# Antibody swaps against an AGL8 homolog

Our target is the Agamous-like MADS-box protein AGL8 homolog from Mesangiospermae: MGRGRVELKRIENKINRQVTFAKRRNGLLKKAYELSILCDAEVALIIFSSRGKLYEFSSASSNQ

We start from this antibody Fv, numbered sequentially along each chain: VH: QVQLVQSGAEVKKPGSSVKVSCKASGGSFSKSTISWVRQAPGQGLEYLGWISGLSGVAKYNEKFKGRVTITADKSTSTAYMELSSLRSEDTAVYYCARGYSHNGLVDADLQYWGQGTMVTVSS VL: DVVMTQSPLSLPVTLGQPASISCRSSQSLLDEDGITYLYWFQQRPGQSPRRLIYKVSNRASGVPDRFSGSGSGTDFTLKISRVEAEDVGVYYCMQGVESIATFGQGTKLEIK

Backbone model:
């Protein structure tokens, strides 16, 4: 019964924010790949870190 | 093996534009990042920007504020750098350099370099 | 912007002697992934730059083991254990921790 709502707030601790970003980024990249394979979806994913580094995925490239 | 071959030397007047090409062979272009770096005579290296071979996303050094445009043509595995509103200070050798992405990260570690293109802006 | 400062800018060395080049950054080059994005390039006279060391201490393919890199945070060093005639050229450090890289000023290594 205790799962009625989810509130999202900016993580204030810089180290915890960095760890969370890395973990969720990797999860998003994995889910994008899985979605493209399992559901035959066309997927593009672009993520910029706070330092401007680019992480990306495209299902068109993964078919090659 | 992996090669980057650039277009030939150019002589330009101030106020004009130049477009330098960089043809990549070997490896997968879609896994590449192509960076552009210049070197004025007797000077050090200056980074201009890069383009992802996968997405076509480009990023630029703000020093050049809209004078630099970097593009790519996946079908020919060729990247281009265009510099507009040329000044005599833009006289330099322009290099392209190739890095590879890993685990999604676009890593511009400049592993392979082109032969360079001399651009001379005569006043 | 991350500023990269090299010293010395000119480095005359006797053949067979060691050489050391320092590079300092205005900010830490350690990123959230635990990787330090510091690179060294060599430019021989009349040639394009080539990658020498990546991510502080890893030698690029074909680079002799007399070259080594070290350092952390904001302070980095390139060492050549015994300088050979072919080592003449300009050495640059570079940061890759931000989306736009920056280079040090270069260190010109010469045989005296």
């Amino acid at each position: 019964m205790g799962r009625g709502r989810v509130e999202l707030k900016r993580i204030e601790n810089k180290i915890n924010r960095q760890v969370t970003f890395a973990k969720r980024r990797n999860g998003l990249l994995k889910k994008a790949y899985e979605l493209s394979i399992l559901c035959d979806a066309e997927v593009a994913l672009i993520i910029f870190s706070s330092r401007g580094k680019l992480y990306e995925f495209s299902s068109a490239s993964s078919n090659q | 093996q992996v090669q980057l071959v650039q277009s030939g030397a150019e002589v330009k007047k101030p106020g004009s534009s130049v477009k330098v090409s960089c043809k990549a062979s070997g490896g997968s272009f879609s896994k590449s990042t192509i960076s552009w770096v210049r070197q004025a005579p007797g000077q050090g290296l200056e980074y201009l920007g890069w383009i992802s071979g996968l997405s076509g996303v480009a990023k630029y050094n703000e020093k050049f504020k809209g004078r630099v445009t970097i593009t790519a043509d996946k079908s020919t595995s060729t990247a281009y750098m265009e510099l507009s509103s040329l000044r005599s200070e833009d006289t330099a050798v322009y290099y392209c350099a190739r890095g590879y992405s890993h685990n999604g990260l676009v890593d511009a570690d400049l592993q392979y370099w082109g032969q360079g293109t001399m651009v001379t802006v005569s006043s | 912007d991350v500023v990269m400062t090299q010293s010395p800018l000119s480095l005359p060395v006797t053949l067979g002697q060691p050489a050391s080049i320092s590079c300092r950054s205005s900010q830490s080059l350690l990123d959230e992934d635990g990787i330090t994005y510091l690179y060294w390039f060599q430019q021989r006279p009349g040639q394009s730059p080539r990658r020498l060391i990546y991510k502080v201490s890893n030698r690029a393919s074909g680079v002799p083991d007399r070259f080594s890199g070290s350092g952390s945070g904001t302070d980095f060093t390139l060492k050549i254990s015994r300088v050979e005639a072919e080592d003449v050229g300009v050495y640059y450090c570079m940061q890759g921790v931000e989306s736009i890289a920056t280079f040090g000023q270069g260190t010109k290594l010469e045989i005296k």

Every complex here is modeled, so the binding outcomes are predictions rather than measurements.

## Heavy-chain S to G at 30

Swapping heavy-chain S to G at position 30 is predicted to leave the binder about as potent as the start. This CDR-H1 serine only grazes target S61, so there seems little to lose. Glycine makes no lasting contact, while heavy-chain L54 settles against S61. We keep the serine.

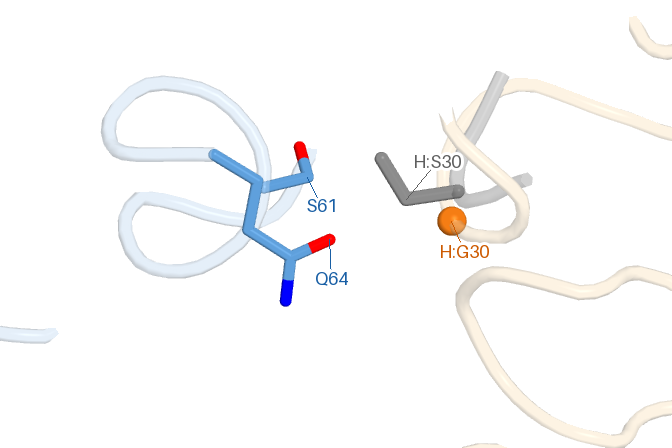
Heavy-chain S to G at position 30 near target S61 and Q64, with the old side chain gray, the new orange and target residues blue. Only one of the repeated predictions is pictured each time, with dashes for its possible hydrogen bonds; the text goes by what most predictions agree on, which may be fewer bonds.

## Light-chain Y to Q at 37, G to Q at 96, V to D at 97

Were the light chain to take on Y to Q at position 37, G to Q at 96 and V to D at 97, predicted binding would hardly change. The new aspartate forms a salt bridge with target R51, but position 37 loses its hydrogen bond to target K53, and the two may offset. Target R25 also switches salt-bridge partners, from light-chain E32 to D33. We keep none of these swaps.

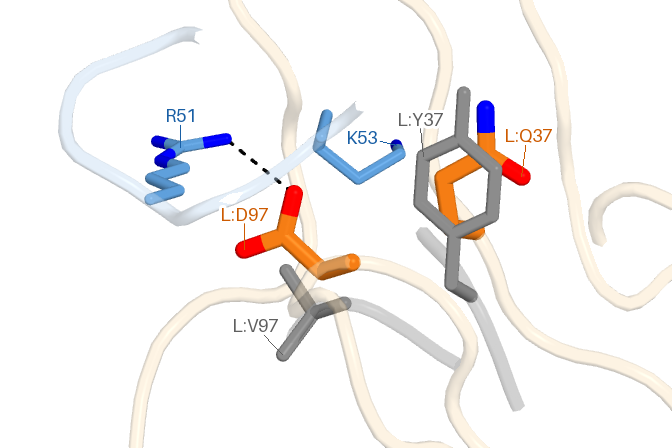
Light-chain V to D at position 97 and Y to Q at 37, with target R51 and K53.

## Heavy-chain S to R at 52; light-chain D to N at 31, E to R at 98

For heavy-chain S to R at position 52, with light-chain D to N at 31 and E to R at 98, the prediction is unfavorable. Originally, S52 hydrogen-bonds to target E56, D31 pairs with target K53, and E98 brushes target R51. This mutant cannot be placed reliably, so we can only suspect crowding near E56, or the removal of acids from a basic patch.

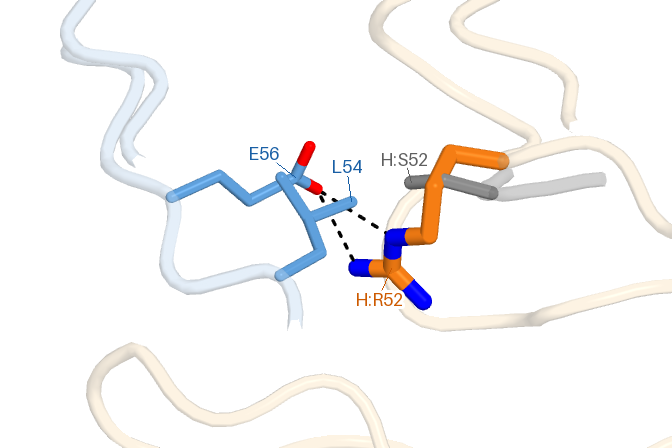
Heavy-chain S to R at position 52, with target L54 and E56.

## Heavy-chain V to L at 106; light-chain V to D at 97, S to I at 99

With heavy-chain V to L at position 106, plus light-chain V to D at 97 and S to I at 99, the modeled hold is weaker. Leucine preserves the backbone hydrogen bond to target L54, isoleucine still meets target G52, and aspartate pairs with target R51. Among several shifts nearby, light-chain D31 loses its salt bridge to target K53. We cannot single out a culprit.

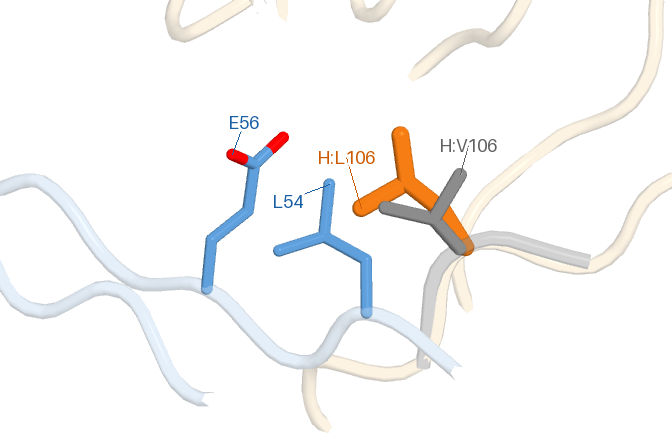
Heavy-chain V to L at position 106, with target L54 and E56.

## Heavy-chain A to G at 108

The heavy-chain swap of A to G at position 108 is roughly neutral for predicted binding. Neither residue at this CDR-H3 site keeps contact with the target. Light-chain D31 again loses its bridge to target K53, suggesting that this pairing is dispensable. The start remains the best design so far.

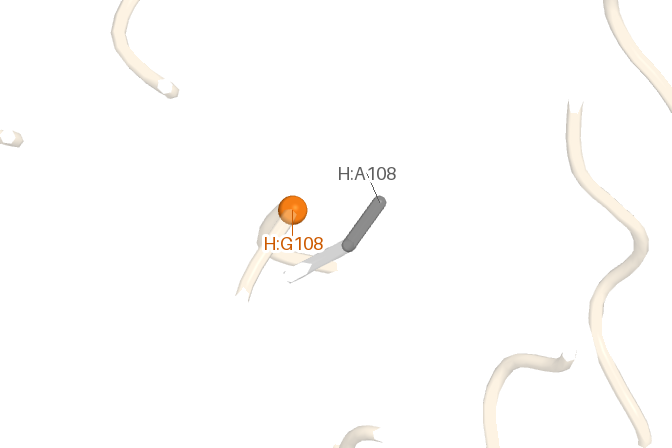
Heavy-chain A to G at position 108, with no target residue near enough to draw.

## Heavy-chain S to K at 52, G to L at 104; light-chain S to R at 99

Taken together, heavy-chain S to K at position 52, G to L at 104 and light-chain S to R at 99 appear to strongly disfavor modeled binding. Beforehand, both heavy-chain residues hydrogen-bond to target E56, and light-chain S99 rests against target G52. Three larger side chains may overcrowd these sites, but there is no trustworthy complex to check.

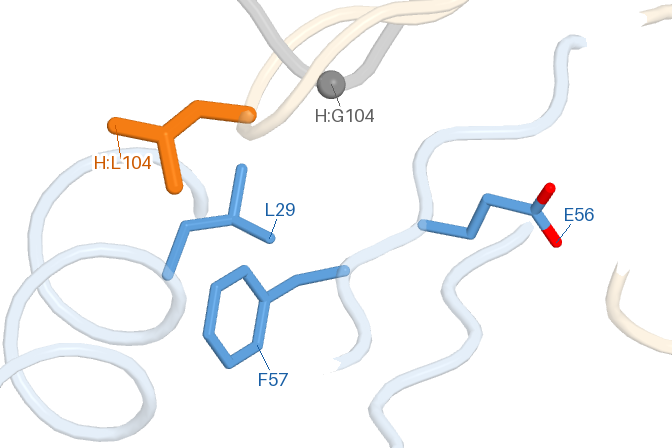
Heavy-chain G to L at position 104, with target L29, E56 and F57.

## Heavy-chain L to Q at 54, G to V at 104; light-chain G to T at 96

Heavy-chain L to Q at position 54 and G to V at 104, with light-chain G to T at 96, are expected to leave potency about the same. Glutamine trades contact with target F57 for hydrogen bonds to E56 and S61. Valine keeps the backbone bond to target E56 and reaches L29, and threonine makes a backbone hydrogen bond with target K53. These extra contacts bring no clear gain, so we leave the swaps behind.

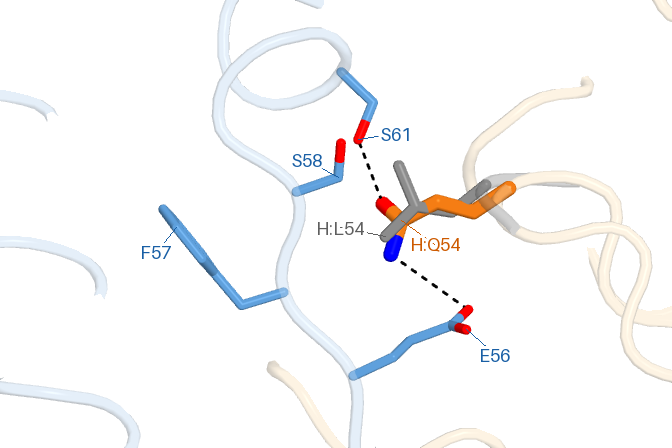
Heavy-chain L to Q at position 54, with target E56, F57, S58 and S61.

## Light-chain Y to L at 37

Were the light chain to take on Y to L at position 37, the predicted result would be better binding. The CDR-L1 tyrosine hydrogen-bonds to target K53, whereas leucine has no persistent contact. Target R25 moves from light-chain E32 to D33, but it does so in the neutral mutant carrying glutamine here too, so the contacts don't explain the gain. This becomes the best design so far.

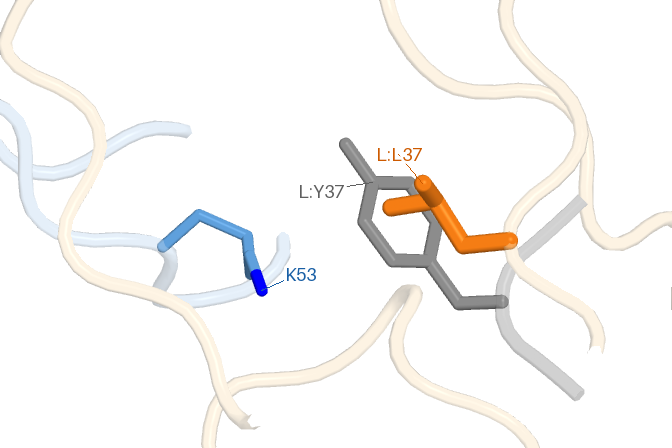
Light-chain Y to L at position 37, with target K53.

## Light-chain Q to D at 27, E to W at 32, S to T at 99

For light-chain Q to D at position 27, E to W at 32 and S to T at 99, the computed verdict is unfavorable. Tryptophan stays against target Q18 and F21 and adds S49, while threonine still hydrogen-bonds to the target backbone at R51 and G52. The shorter aspartate loses glutamine's hydrogen bond to R51, which may contribute.

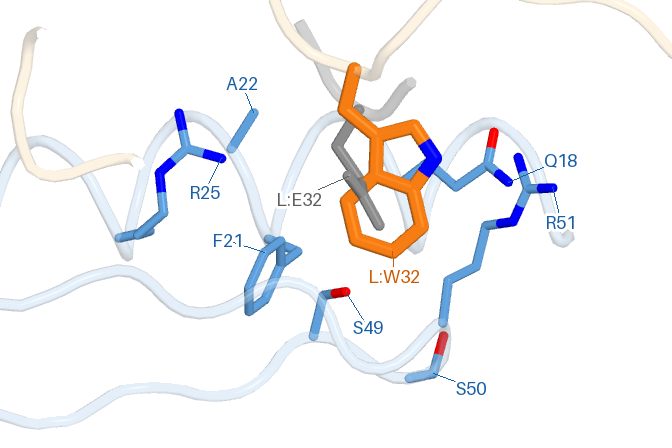
Light-chain E to W at position 32, with target residues including Q18, F21, R25 and S49.

## Heavy-chain S to N at 52, K to Y at 59, L to V at 105

In the mutant with heavy-chain S to N at position 52, K to Y at 59 and L to V at 105, the predicted hold is far weaker. The original residues all engage the target's strands: serine at E56, lysine at F48, and leucine at K53 and Y55. Disturbing them together may be too much, though no dependable binding arrangement emerges to tell us.

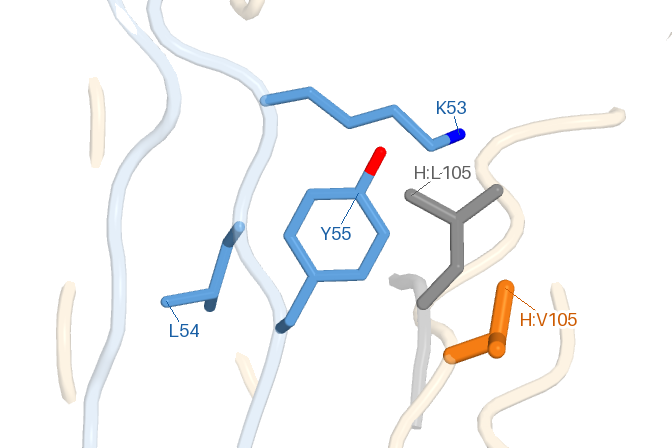
Heavy-chain L to V at position 105, with target K53, L54 and Y55.

## Heavy-chain V to M at 106; light-chain L to D at 30, S to H at 99

Changing heavy-chain V to M at position 106, with light-chain L to D at 30 and S to H at 99, hurts predicted binding. Methionine keeps valine's contacts with target L54 and E56, and position 30 still only skims target R51. Histidine loses serine's hydrogen bond to the backbone of target G52. Added bulk at 99 or 106 may outweigh a new salt bridge from light-chain E98 to R51.

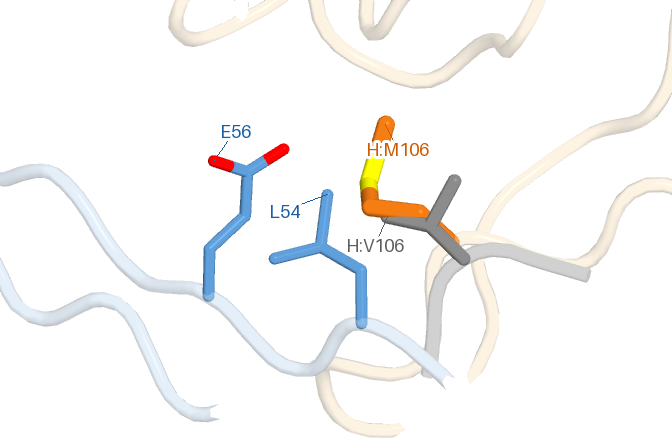
Heavy-chain V to M at position 106, with target L54 and E56.

## Light-chain S to L at 99

Taken on its own, light-chain S to L at position 99 appears to disfavor binding in the model. This CDR-L3 residue keeps its backbone bond with target R51, but leucine has no hydroxyl to offer the backbone of target G52. New packing elsewhere doesn't compensate. We can infer that this turn in the target suits a small, polar neighbor.

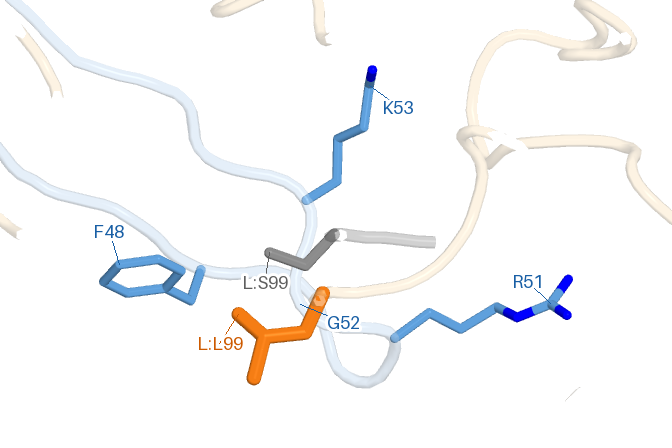
Light-chain S to L at position 99, with target F48, R51, G52 and K53.

## Heavy-chain W to L at 50, S to R at 55; light-chain S to Y at 99

Heavy-chain W to L at position 50 and S to R at 55, with light-chain S to Y at 99, are predicted to render the binder less potent. Leucine loses the contact that the broad tryptophan ring makes with target L54. Arginine gives up the hydrogen bond to target E56, reaching A44 and S62 instead, and tyrosine drops the bond to target G52. Any of these could matter.

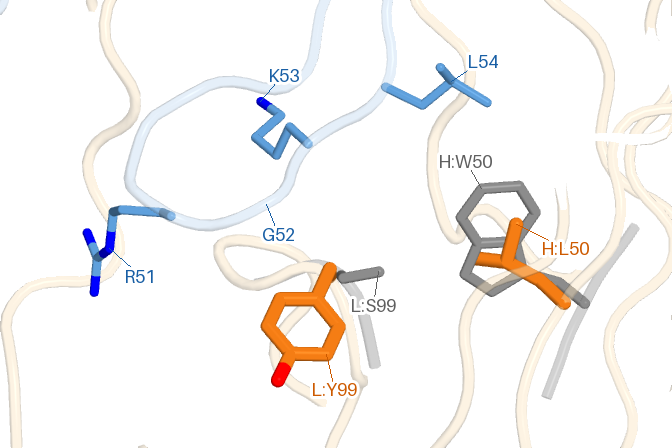
Light-chain S to Y at position 99 and heavy-chain W to L at 50, with target R51 through L54.

## Heavy-chain G to P at 104; light-chain S to T at 28, D to E at 33

Were we to swap heavy-chain G to P at position 104, with light-chain S to T at 28 and D to E at 33, we would expect weaker binding. Position 104 keeps its backbone bond to target E56 and adds L29, and glutamate preserves the bridge to target R25. Position 28 loses its backbone hydrogen bond to target R51. That loss, or proline's rigidity, may be responsible.

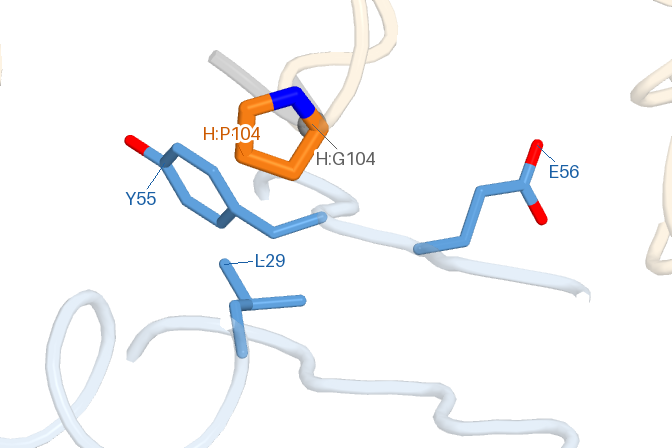
Heavy-chain G to P at position 104, with target L29, Y55 and E56.

## Heavy-chain L to M at 105; light-chain D to E at 33, E to Q at 98

For heavy-chain L to M at position 105, with light-chain D to E at 33 and E to Q at 98, the prediction is unfavorable. Methionine still lies against target K53 and Y55, and the bridge to target R25 survives. Glutamine removes a negative charge near target R51 and K53, but the contacts change too little to explain the result.

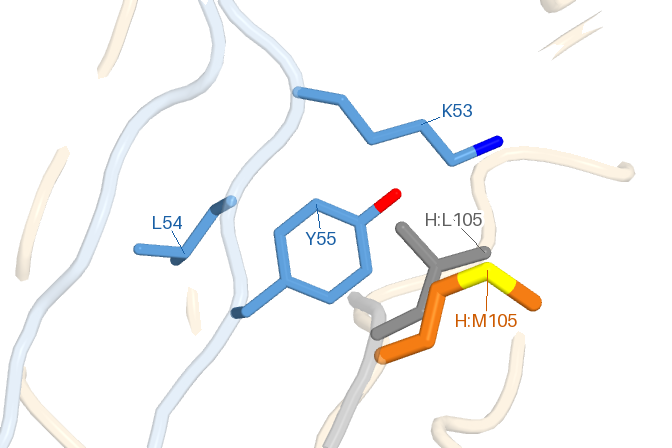
Heavy-chain L to M at position 105, with target K53, L54 and Y55.

## Heavy-chain V to I at 57, A to N at 108; light-chain G to N at 96

With heavy-chain V to I at position 57 and A to N at 108, plus light-chain G to N at 96, the modeled hold is stronger. In CDR-H2, valine touches target F48 and L54, while the larger isoleucine meets I46 and F48, perhaps filling this hydrophobic patch better. Position 108 stays off the target, and 96 keeps its backbone bond to target K53. Notice that light-chain S99 loses its hydrogen bond to target G52, so serine's size may matter more than that bond. No swap gets sole credit, and all three join the best design so far.

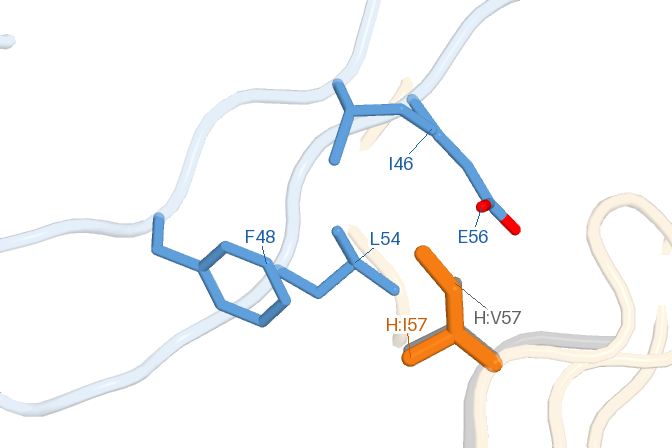
Heavy-chain V to I at position 57, with target I46, F48, L54 and E56.

## Heavy-chain G to Y at 104

The heavy-chain swap of G to Y at position 104 is about neutral for predicted binding. The backbone bond to target E56 remains, and the ring now lies against L29, E56 and F57. There seems to be room but no clear reward, so the best design so far stands.

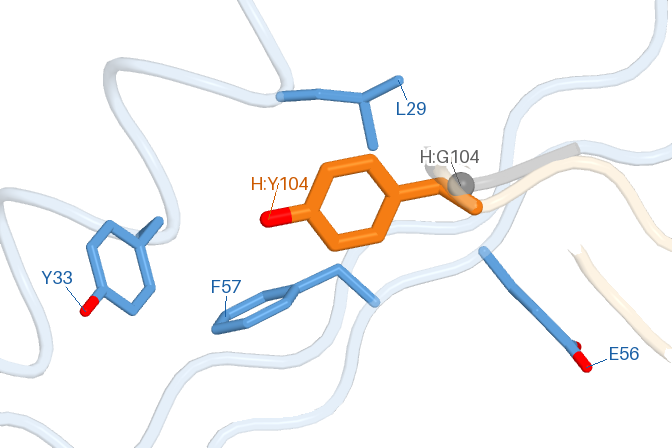
Heavy-chain G to Y at position 104, with target L29, Y33, E56 and F57.

## Heavy-chain T to S at 33, Y to F at 100, G to Y at 104

Taken together, heavy-chain T to S at position 33, Y to F at 100 and G to Y at 104 appear to favor modeled binding. The tyrosine makes the same contacts as it does alone, and positions 33 and 100 have no stable target contact before or after. Elsewhere, heavy-chain L105 picks up target K53, and light-chain E98 pairs with target R51. Trimming a methyl and a hydroxyl may let the loops settle differently, with or without help from the tyrosine. We keep all three.

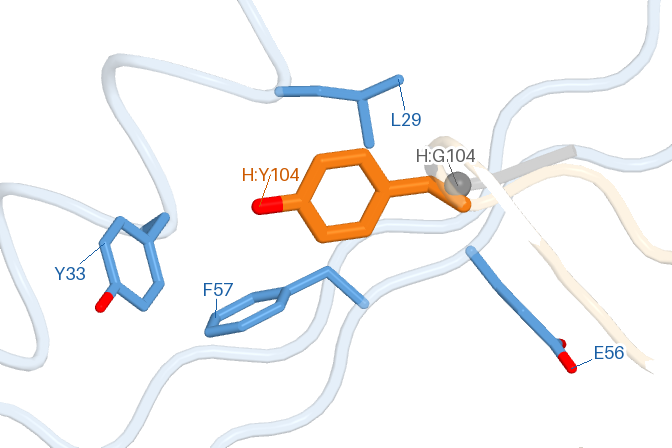
Heavy-chain G to Y at position 104 in the triple mutant, with target L29, Y33, E56 and F57.

## What this target wants

That mutant is the overall best, predicted to bind far better than the start, with moderate confidence in its interface. It carries the swaps at heavy-chain 33, 57, 100, 104 and 108 and at light-chain 37 and 96.

Here is its sequence: VH: QVQLVQSGAEVKKPGSSVKVSCKASGGSFSKSSISWVRQAPGQGLEYLGWISGLSGIAKYNEKFKGRVTITADKSTSTAYMELSSLRSEDTAVYYCARGFSHNYLVDNDLQYWGQGTMVTVSS VL: DVVMTQSPLSLPVTLGQPASISCRSSQSLLDEDGITLLYWFQQRPGQSPRRLIYKVSNRASGVPDRFSGSGSGTDFTLKISRVEAEDVGVYYCMQNVESIATFGQGTKLEIK

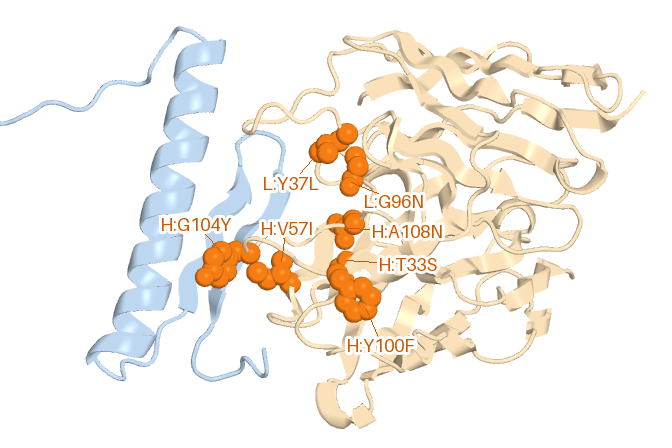
The final complex, with the target pale blue, the binder pale orange and side chains that differ from the start as orange spheres.

The predictions favor a CDR-H3 that pairs with the target's strand, backbone to backbone, through heavy-chain 104 and 106 at target E56 and L54. Around it, they favor hydrophobic heavy-chain W50, I57, L105 and V106 over target I46, L54 and Y55, and small hydroxyl side chains at heavy-chain 52 and 55 for E56. Heavy-chain 104 accepts an aromatic ring, with no clear gain alone.

On the light chain, they favor acids at 33 and 98 facing target R25 and R51, hydrogen bonds from 27 and 28 to R51, leucine over tyrosine at 37, and a small serine at 99.

They argue most directly against enlarging light-chain 99. Every mutant altering heavy-chain 52, 105 or 106 also fares worse, though always alongside other swaps, so those warnings are less certain.